Tuning a nanobody against CcmA

The starting design is a nanobody, a single antibody domain of 124 residues, and it has no settled way of sitting on its target: the prediction cannot place it with confidence. That target is the cell shape determination protein CcmA from Pseudomonadota, or possibly one domain of it.

Target sequence: MESHGGKIEGPFAVDRDLTIHGMVAGQATVRSGCRLVLRGTVTSDLVIEPGAYAAVHGMVNGTVINQGGHVEIHGMVGAVVDTAPSSRTVIAHGAVITRRT

Starting nanobody: EVQLVESGGGLVRAGGSLRLSCAASLRTSSLRISNMGWFRQDPGKEREFVAAINWEEGYTSYPDSVKGRFTISKDNARNAVYLQMNNLKPEDTAVYYCAVFALSIRTGEDHPYWGQGTQVTVSS

Here is the predicted structure of the unmutated complex.
Amino acid sequence: MESHGGKIEGPFAVDRDLTIHGMVAGQATVRSGCRLVLRGTVTSDLVIEPGAYAAVHGMVNGTVINQGGHVEIHGMVGAVVDTAPSSRTVIAHGAVITRRT
Amino acid sequence: EVQLVESGGGLVRAGGSLRLSCAASLRTSSLRISNMGWFRQDPGKEREFVAAINWEEGYTSYPDSVKGRFTISKDNARNAVYLQMNNLKPEDTAVYYCAVFALSIRTGEDHPYWGQGTQVTVSS
């Protein structure tokens, strides 16, 4: 899996399988059929398209918006919103959602 | 596995400044800090993100509510982060928490660790 350690100005589309241990300054979107492993930071929202996969071990400062993909949250995110019946978001033990209701 | 020591909170008048400090003690060499940050929580409200710094690359991030007024910085030798808070407003009143994300080399897991918090009160 390709790895990226630098800073990316958002909005940024994850259109291939990618590990990010740097930063996306803005929104990131994981395209259908693509896999993201986030060990770094997305400073705004993380959007998961239908049929996309994301594992969040680092930080999403905004909202994880799952539009029909598979998301595993192990790190810290601001909020989680599932927008489709096919959205599958798993919140692992020890994960933190900072904007709780 | 991680101990966090926070300091620097207190009472200050609106427009004033405070500097928070947080030092992390890693109990084992198998842990590596990936990120550190500051969060805050008012009584009865959600915990709010305030500032974060990427440990290796040094990239910082802030919400709009504090951008331009707060600055996060780090000292890698001490495993410490600082929050310089300028032009404080009554809305900044909260308990401020230091957070450390430490990756275990053995397991590959990245877990948040939290400090006990320090009170910041901004009077009008």

Every effect reported here rests on how a structure prediction model judges the interface, so structures and outcomes alike are computed, not measured. Each step makes one mutation in the nanobody's running best and is compared with it. Residues are numbered straight along each chain, without an antibody numbering scheme, and CDR1, CDR2 and CDR3 are the nanobody's binding loops.

The first step is D to Y at position 110, in CDR3, and this variant of the starting design is predicted to be a weaker binder. A small acid becomes a large aromatic residue, but neither version has a reliable pose, so there are no contacts to explain the drop.

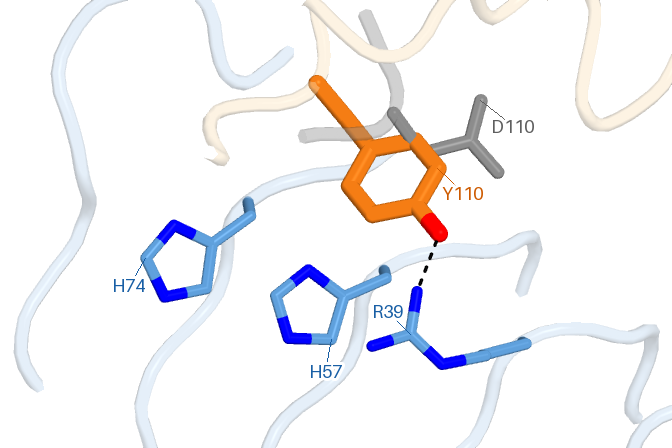
D to Y at position 110 near target R39, H57 and H74, with the old side chain in gray, the new one in orange and the target's residues in blue. In every panel, a dashed line is a polar contact in that particular model; only those that persist from model to model count as bonds in the text.

With S to N installed at position 34, in CDR1, the nanobody is expected to be an inferior binder. The longer polar side chain leaves the placement as uncertain as before, and the cause of the loss is unclear. The starting design remains the running best.

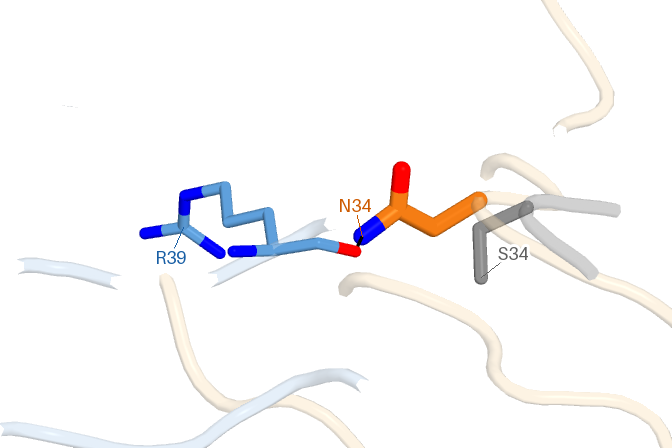
S to N at position 34, shown with target R39.

Next comes F to V at position 101, in CDR3, and the predicted affinity rises. The nanobody now takes up a definite pose, with V101 resting against the target's G58 and M59. A compact hydrophobic side chain can lie close to a glycine and a methionine, and the phenylalanine ring may have been too bulky to allow that approach. V101 is carried forward.

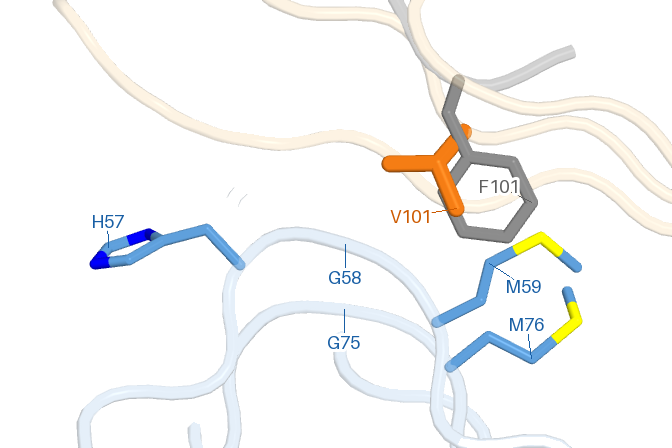
F to V at position 101, with target H57, G58, M59, G75 and M76.

As a variant of this new running best, E to L at position 57, in CDR2, is modelled as an equally effective binder. Both side chains lie against the target's G5, which suggests that this contact has little need of a charge. E57 stays.

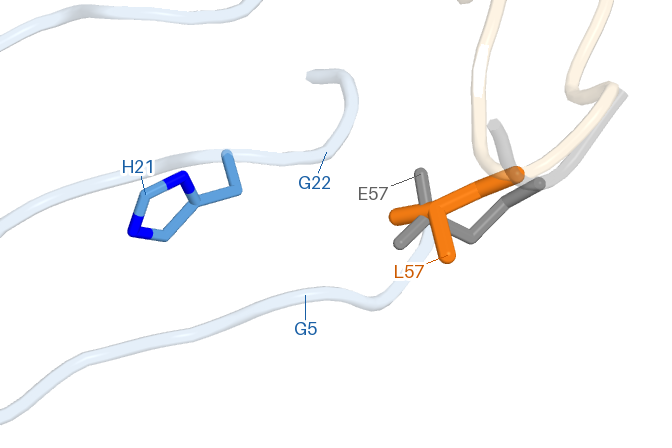
E to L at position 57, with target G5, H21 and G22.

With Y to F at position 59, also in CDR2, the nanobody should be an equivalent binder by the prediction. Either ring covers the target's G6, K7 and M23. The ring therefore seems to make the contact, with little help from the tyrosine hydroxyl. The running best keeps Y59.

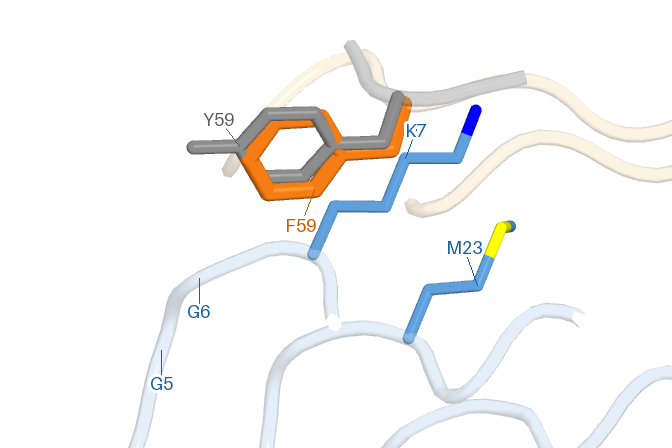
Y to F at position 59, with target G5, G6, K7 and M23.

The following step changes A to S at position 99, at the base of CDR3, and the computed affinity falls sharply. A99 sits against the target's M76, whereas the serine variant cannot be placed reliably. Serine adds only a hydroxyl, but a polar group is probably costly beside a greasy methionine if it finds no hydrogen bond partner.

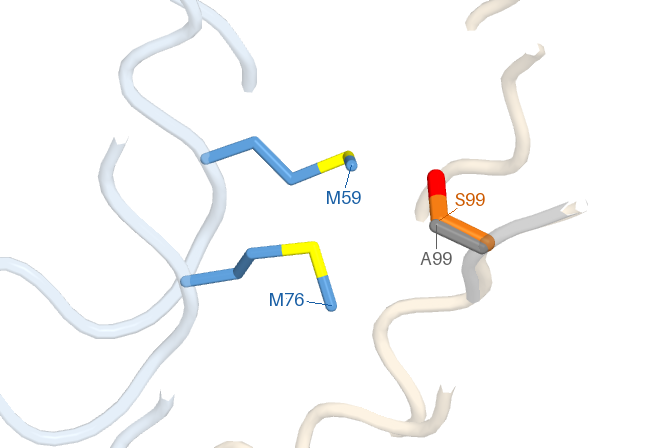
A to S at position 99, laid onto the earlier design's pose, with target M59 and M76.

The variant with S to T at position 61, in CDR2, is predicted to be a much weaker binder. S61 nestles against the target's M23 and T43, and with threonine the pose becomes uncertain. Since the hydroxyl is kept, the likely trouble is the added methyl group, branching close to the backbone.

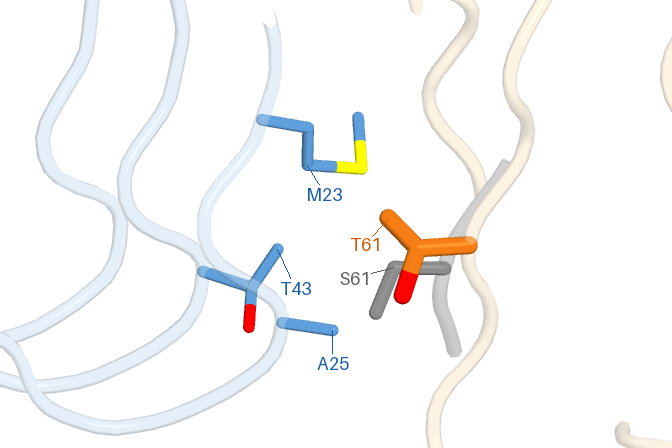
S to T at position 61, with target M23, A25 and T43.

With S to I at that same position 61, the nanobody is expected to be a far inferior binder. Again the fit against target M23 and T43 gives way to an unsettled pose. A polar and a nonpolar replacement have now fared alike, and both are branched and larger than serine, which points to a shortage of room. S61 stays.

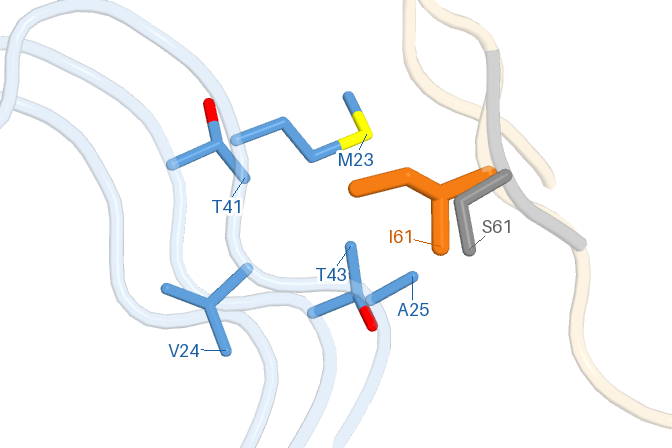
S to I at position 61, laid onto the earlier design's pose, with target M23, V24, A25, T41 and T43.

Back in CDR3, the mutation is V to G at position 101, and the modelled affinity drops steeply. Glycine has no side chain to lay against target G58 and M59, it may loosen the loop, and no dependable pose survives. Taken with the original phenylalanine, this suggests that the site needs filling, but only by something of moderate size.

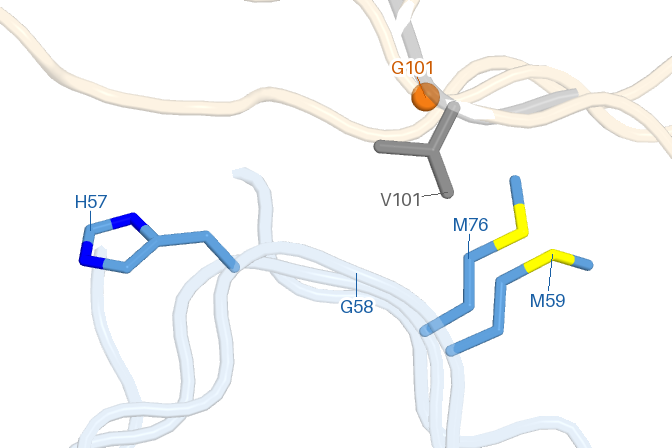
V to G at position 101, with target H57, G58, M59 and M76.

As a variant of the running best, E to Y at position 56, in CDR2, is computed to bind about equally well. Neither residue makes a consistent contact with the target, which probably explains why so large a chemical change matters so little. It is not kept.

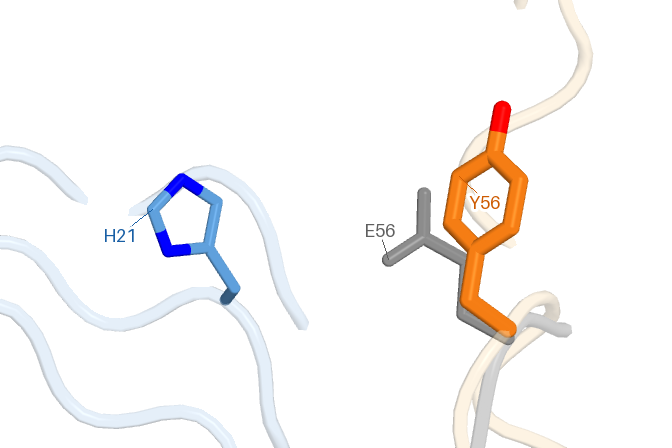
E to Y at position 56, shown with target H21.

With Y to R installed at position 113, in CDR3, the nanobody is predicted to be a far superior binder. The contacts do not explain this, since tyrosine and arginine each only graze the target's M76. An effect on the shape of CDR3 or on the local charge is possible, but that is conjecture. R113 joins V101 in the running best.

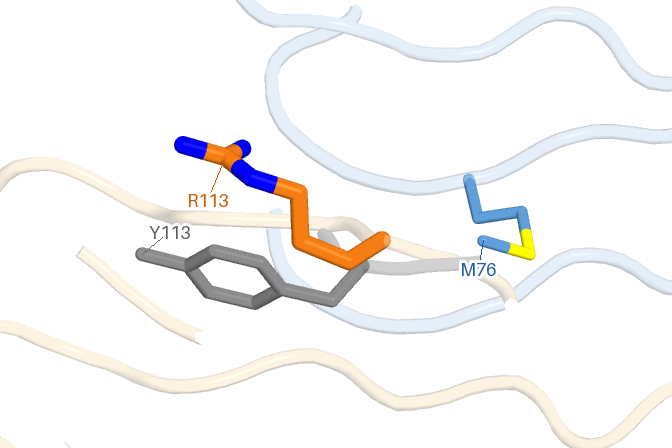
Y to R at position 113, shown with target M76.

The nanobody is next modified by D to V at position 110, and its predicted affinity falls. D110 lies against the target's H57 and H74 and forms a hydrogen bond with H57. Valine still touches both histidines but cannot make that bond. Elsewhere, the nanobody's E57 gains a hydrogen bond to target H21 and its V101 gains contact with target G58, without making up the difference. With tyrosine also scoring poorly earlier, a short acid seems the best of the three for this spot, and D110 stays.

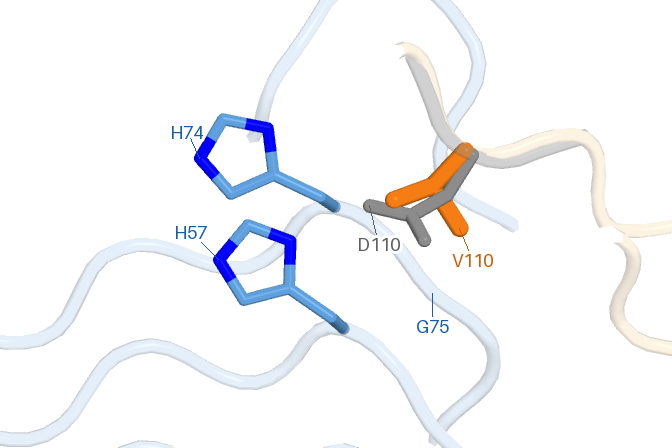
D to V at position 110, with target H57, H74 and G75.

The variant with V to Q at position 101 is modelled as a much weaker binder. In the current running best, valine touches target M59, while glutamine reaches both G58 and M59. Touching more residues is no gain in itself: the likely cost is pressing a polar amide into a site that suits a compact hydrocarbon.

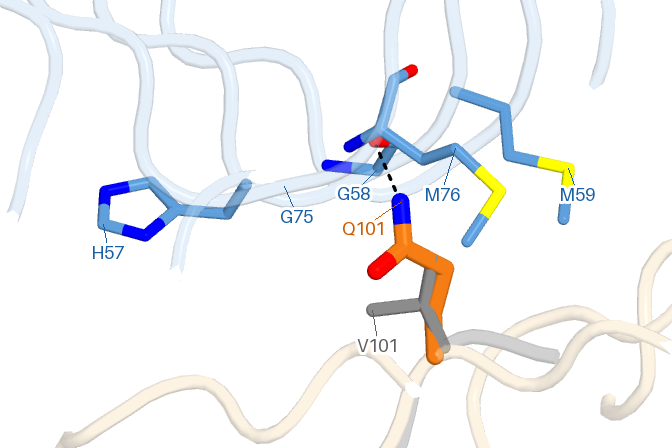
V to Q at position 101, with target H57, G58, M59, G75 and M76.

With A to F at position 52, in CDR2, the nanobody is expected to be an inferior binder. Alanine makes only glancing contact with target M23, T41 and N61, and the phenylalanine ring leans on M59 instead. Although an aromatic ring often pairs well with methionine, this one may crowd a surface that the nanobody's V101 already uses. A52 stays.

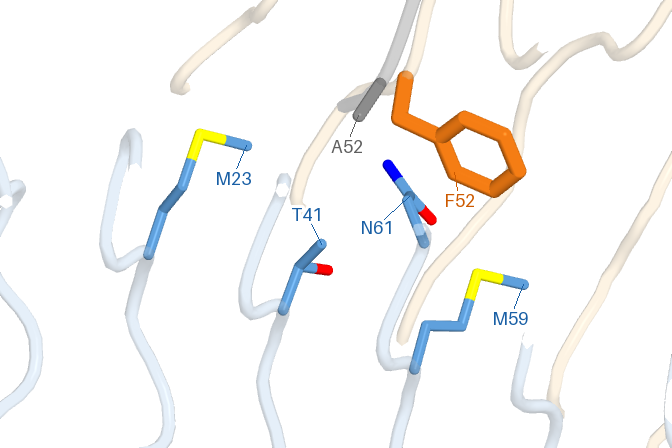
A to F at position 52, with target M23, T41, M59 and N61.

Another step changes P to L at position 112, in CDR3, and the computed affinity falls a long way. P112 fits against two stretches of target loop, one holding G75 and M76, the other G94, A95 and V96. With leucine, the prediction no longer settles on a pose. Both residues are hydrophobic, so proline's compact ring and its restraint on the backbone are probably what count.

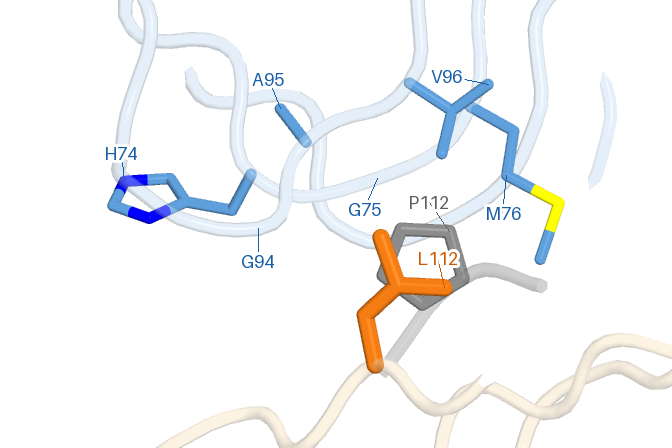
P to L at position 112, with target H74, G75, M76, G94, A95 and V96.

As a variant of the running best, T to I at position 60, in CDR2, is predicted to be an equally good binder. This residue forms a hydrogen bond to target K7 through its own backbone, and isoleucine does the same, so the side chain appears to matter little. T60 is retained.

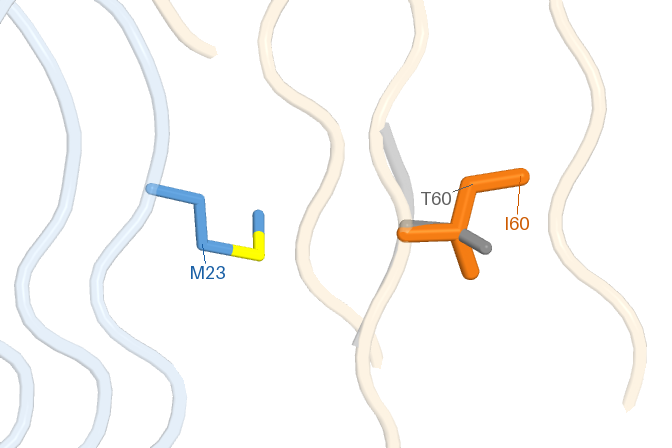
T to I at position 60, shown with target M23.

With N to L installed at position 54, in CDR2, the nanobody is expected to be a superior binder. N54 forms a hydrogen bond to the backbone of target H21 and touches G22. Leucine gives up that bond but spreads across G22, M23 and G40. Meanwhile the nanobody's N35 trades its packing against target G40 for a hydrogen bond to that residue's backbone. Covering a methionine and two glycines with hydrocarbon plausibly outweighs the lost bond, and the change at N35 may help. L54 is carried forward.

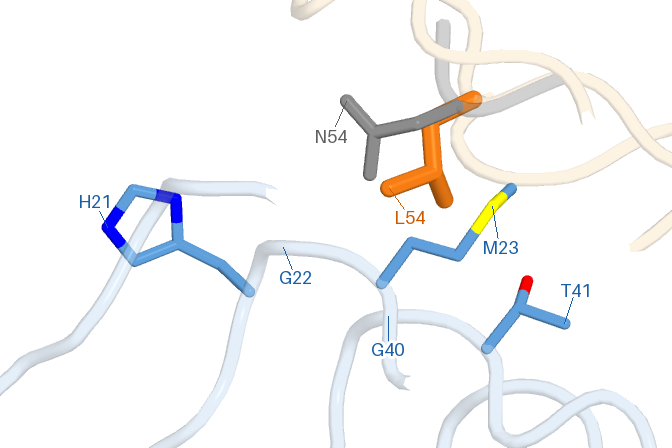
N to L at position 54, with target H21, G22, M23, G40 and T41.

On this new background, V to Q at position 101 is tried again, and the modelled affinity drops sharply. Glutamine exchanges valine's contact with target M59 for a hydrogen bond to the backbone of target H57. The wider interface shifts too. The nanobody's F39 moves from target N61 to M59, its S61 picks up target T43, its W114 meets target V96, and its N35 loses the bond to target G40. Even with a partner for its amide, glutamine seems a poor substitute for a snug hydrophobic fit, and V101 stays.

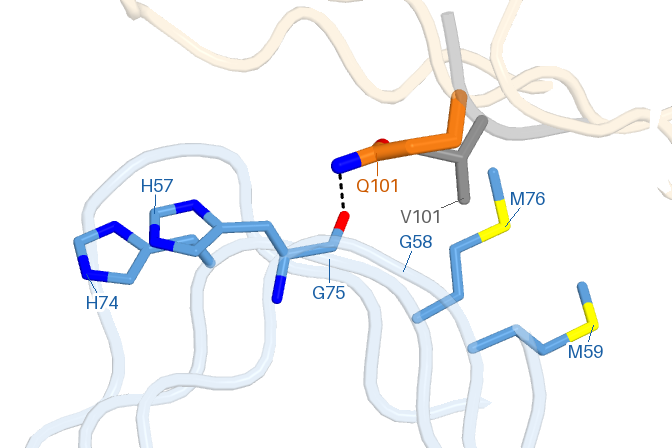
V to Q at position 101 in the design carrying L54, with target H57, G58, M59, H74, G75 and M76.

The best design overall carries three mutations: F to V at position 101, Y to R at position 113 and N to L at position 54. It is predicted to bind far better than the starting design, and its interface is modelled with confidence.

Final nanobody: EVQLVESGGGLVRAGGSLRLSCAASLRTSSLRISNMGWFRQDPGKEREFVAAILWEEGYTSYPDSVKGRFTISKDNARNAVYLQMNNLKPEDTAVYYCAVVALSIRTGEDHPRWGQGTQVTVSS

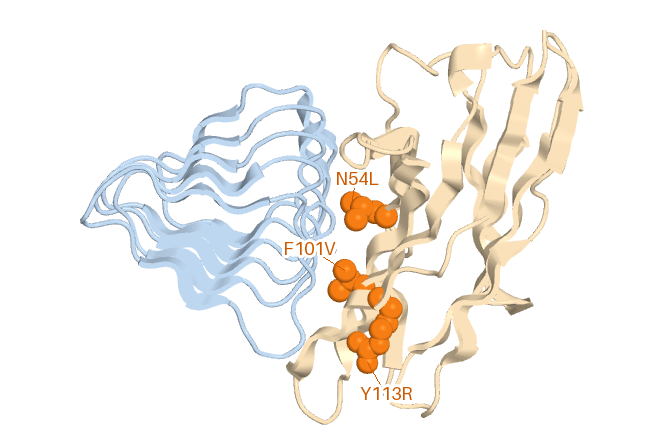
The whole final complex, with the target in pale blue, the nanobody in pale orange and the side chains that differ from the start as orange spheres.

The predictions favor a binder that fits closely around the target's three methionines, M23, M59 and M76, and the glycines beside them. At target M59, they favor a compact hydrophobic valine at binder position 101. At target M76, they favor alanine at 99 and proline at 112, the proline also covering target G94 to V96. Around target M23, they favor leucine at 54, an aromatic ring at 59 and a small serine at 61. Arginine at 113 is strongly preferred to tyrosine, for reasons the contacts leave open.

Polar contacts complete the modelled interface. An aspartate at binder position 110 is favored for its apparent hold on target H57, and the backbone at position 60 bonds to target K7. The binder's N35 forms hydrogen bonds with target R39, G40 and T41. In its framework, F39 and F49 lie against target N61, with F49 also on T43, while E46 makes a salt bridge and R47 a backbone hydrogen bond with target R99. Neither N35 nor these framework residues were mutated, so their importance is untested. Positions 56, 57 and 60 tolerate the replacements tried.

The changes to avoid, by these predictions, are added bulk at binder positions 52 and 61, a polar side chain at 99, and the loss of proline at 112 or aspartate at 110. At 101, the predictions go against a large ring, a polar amide or no side chain at all.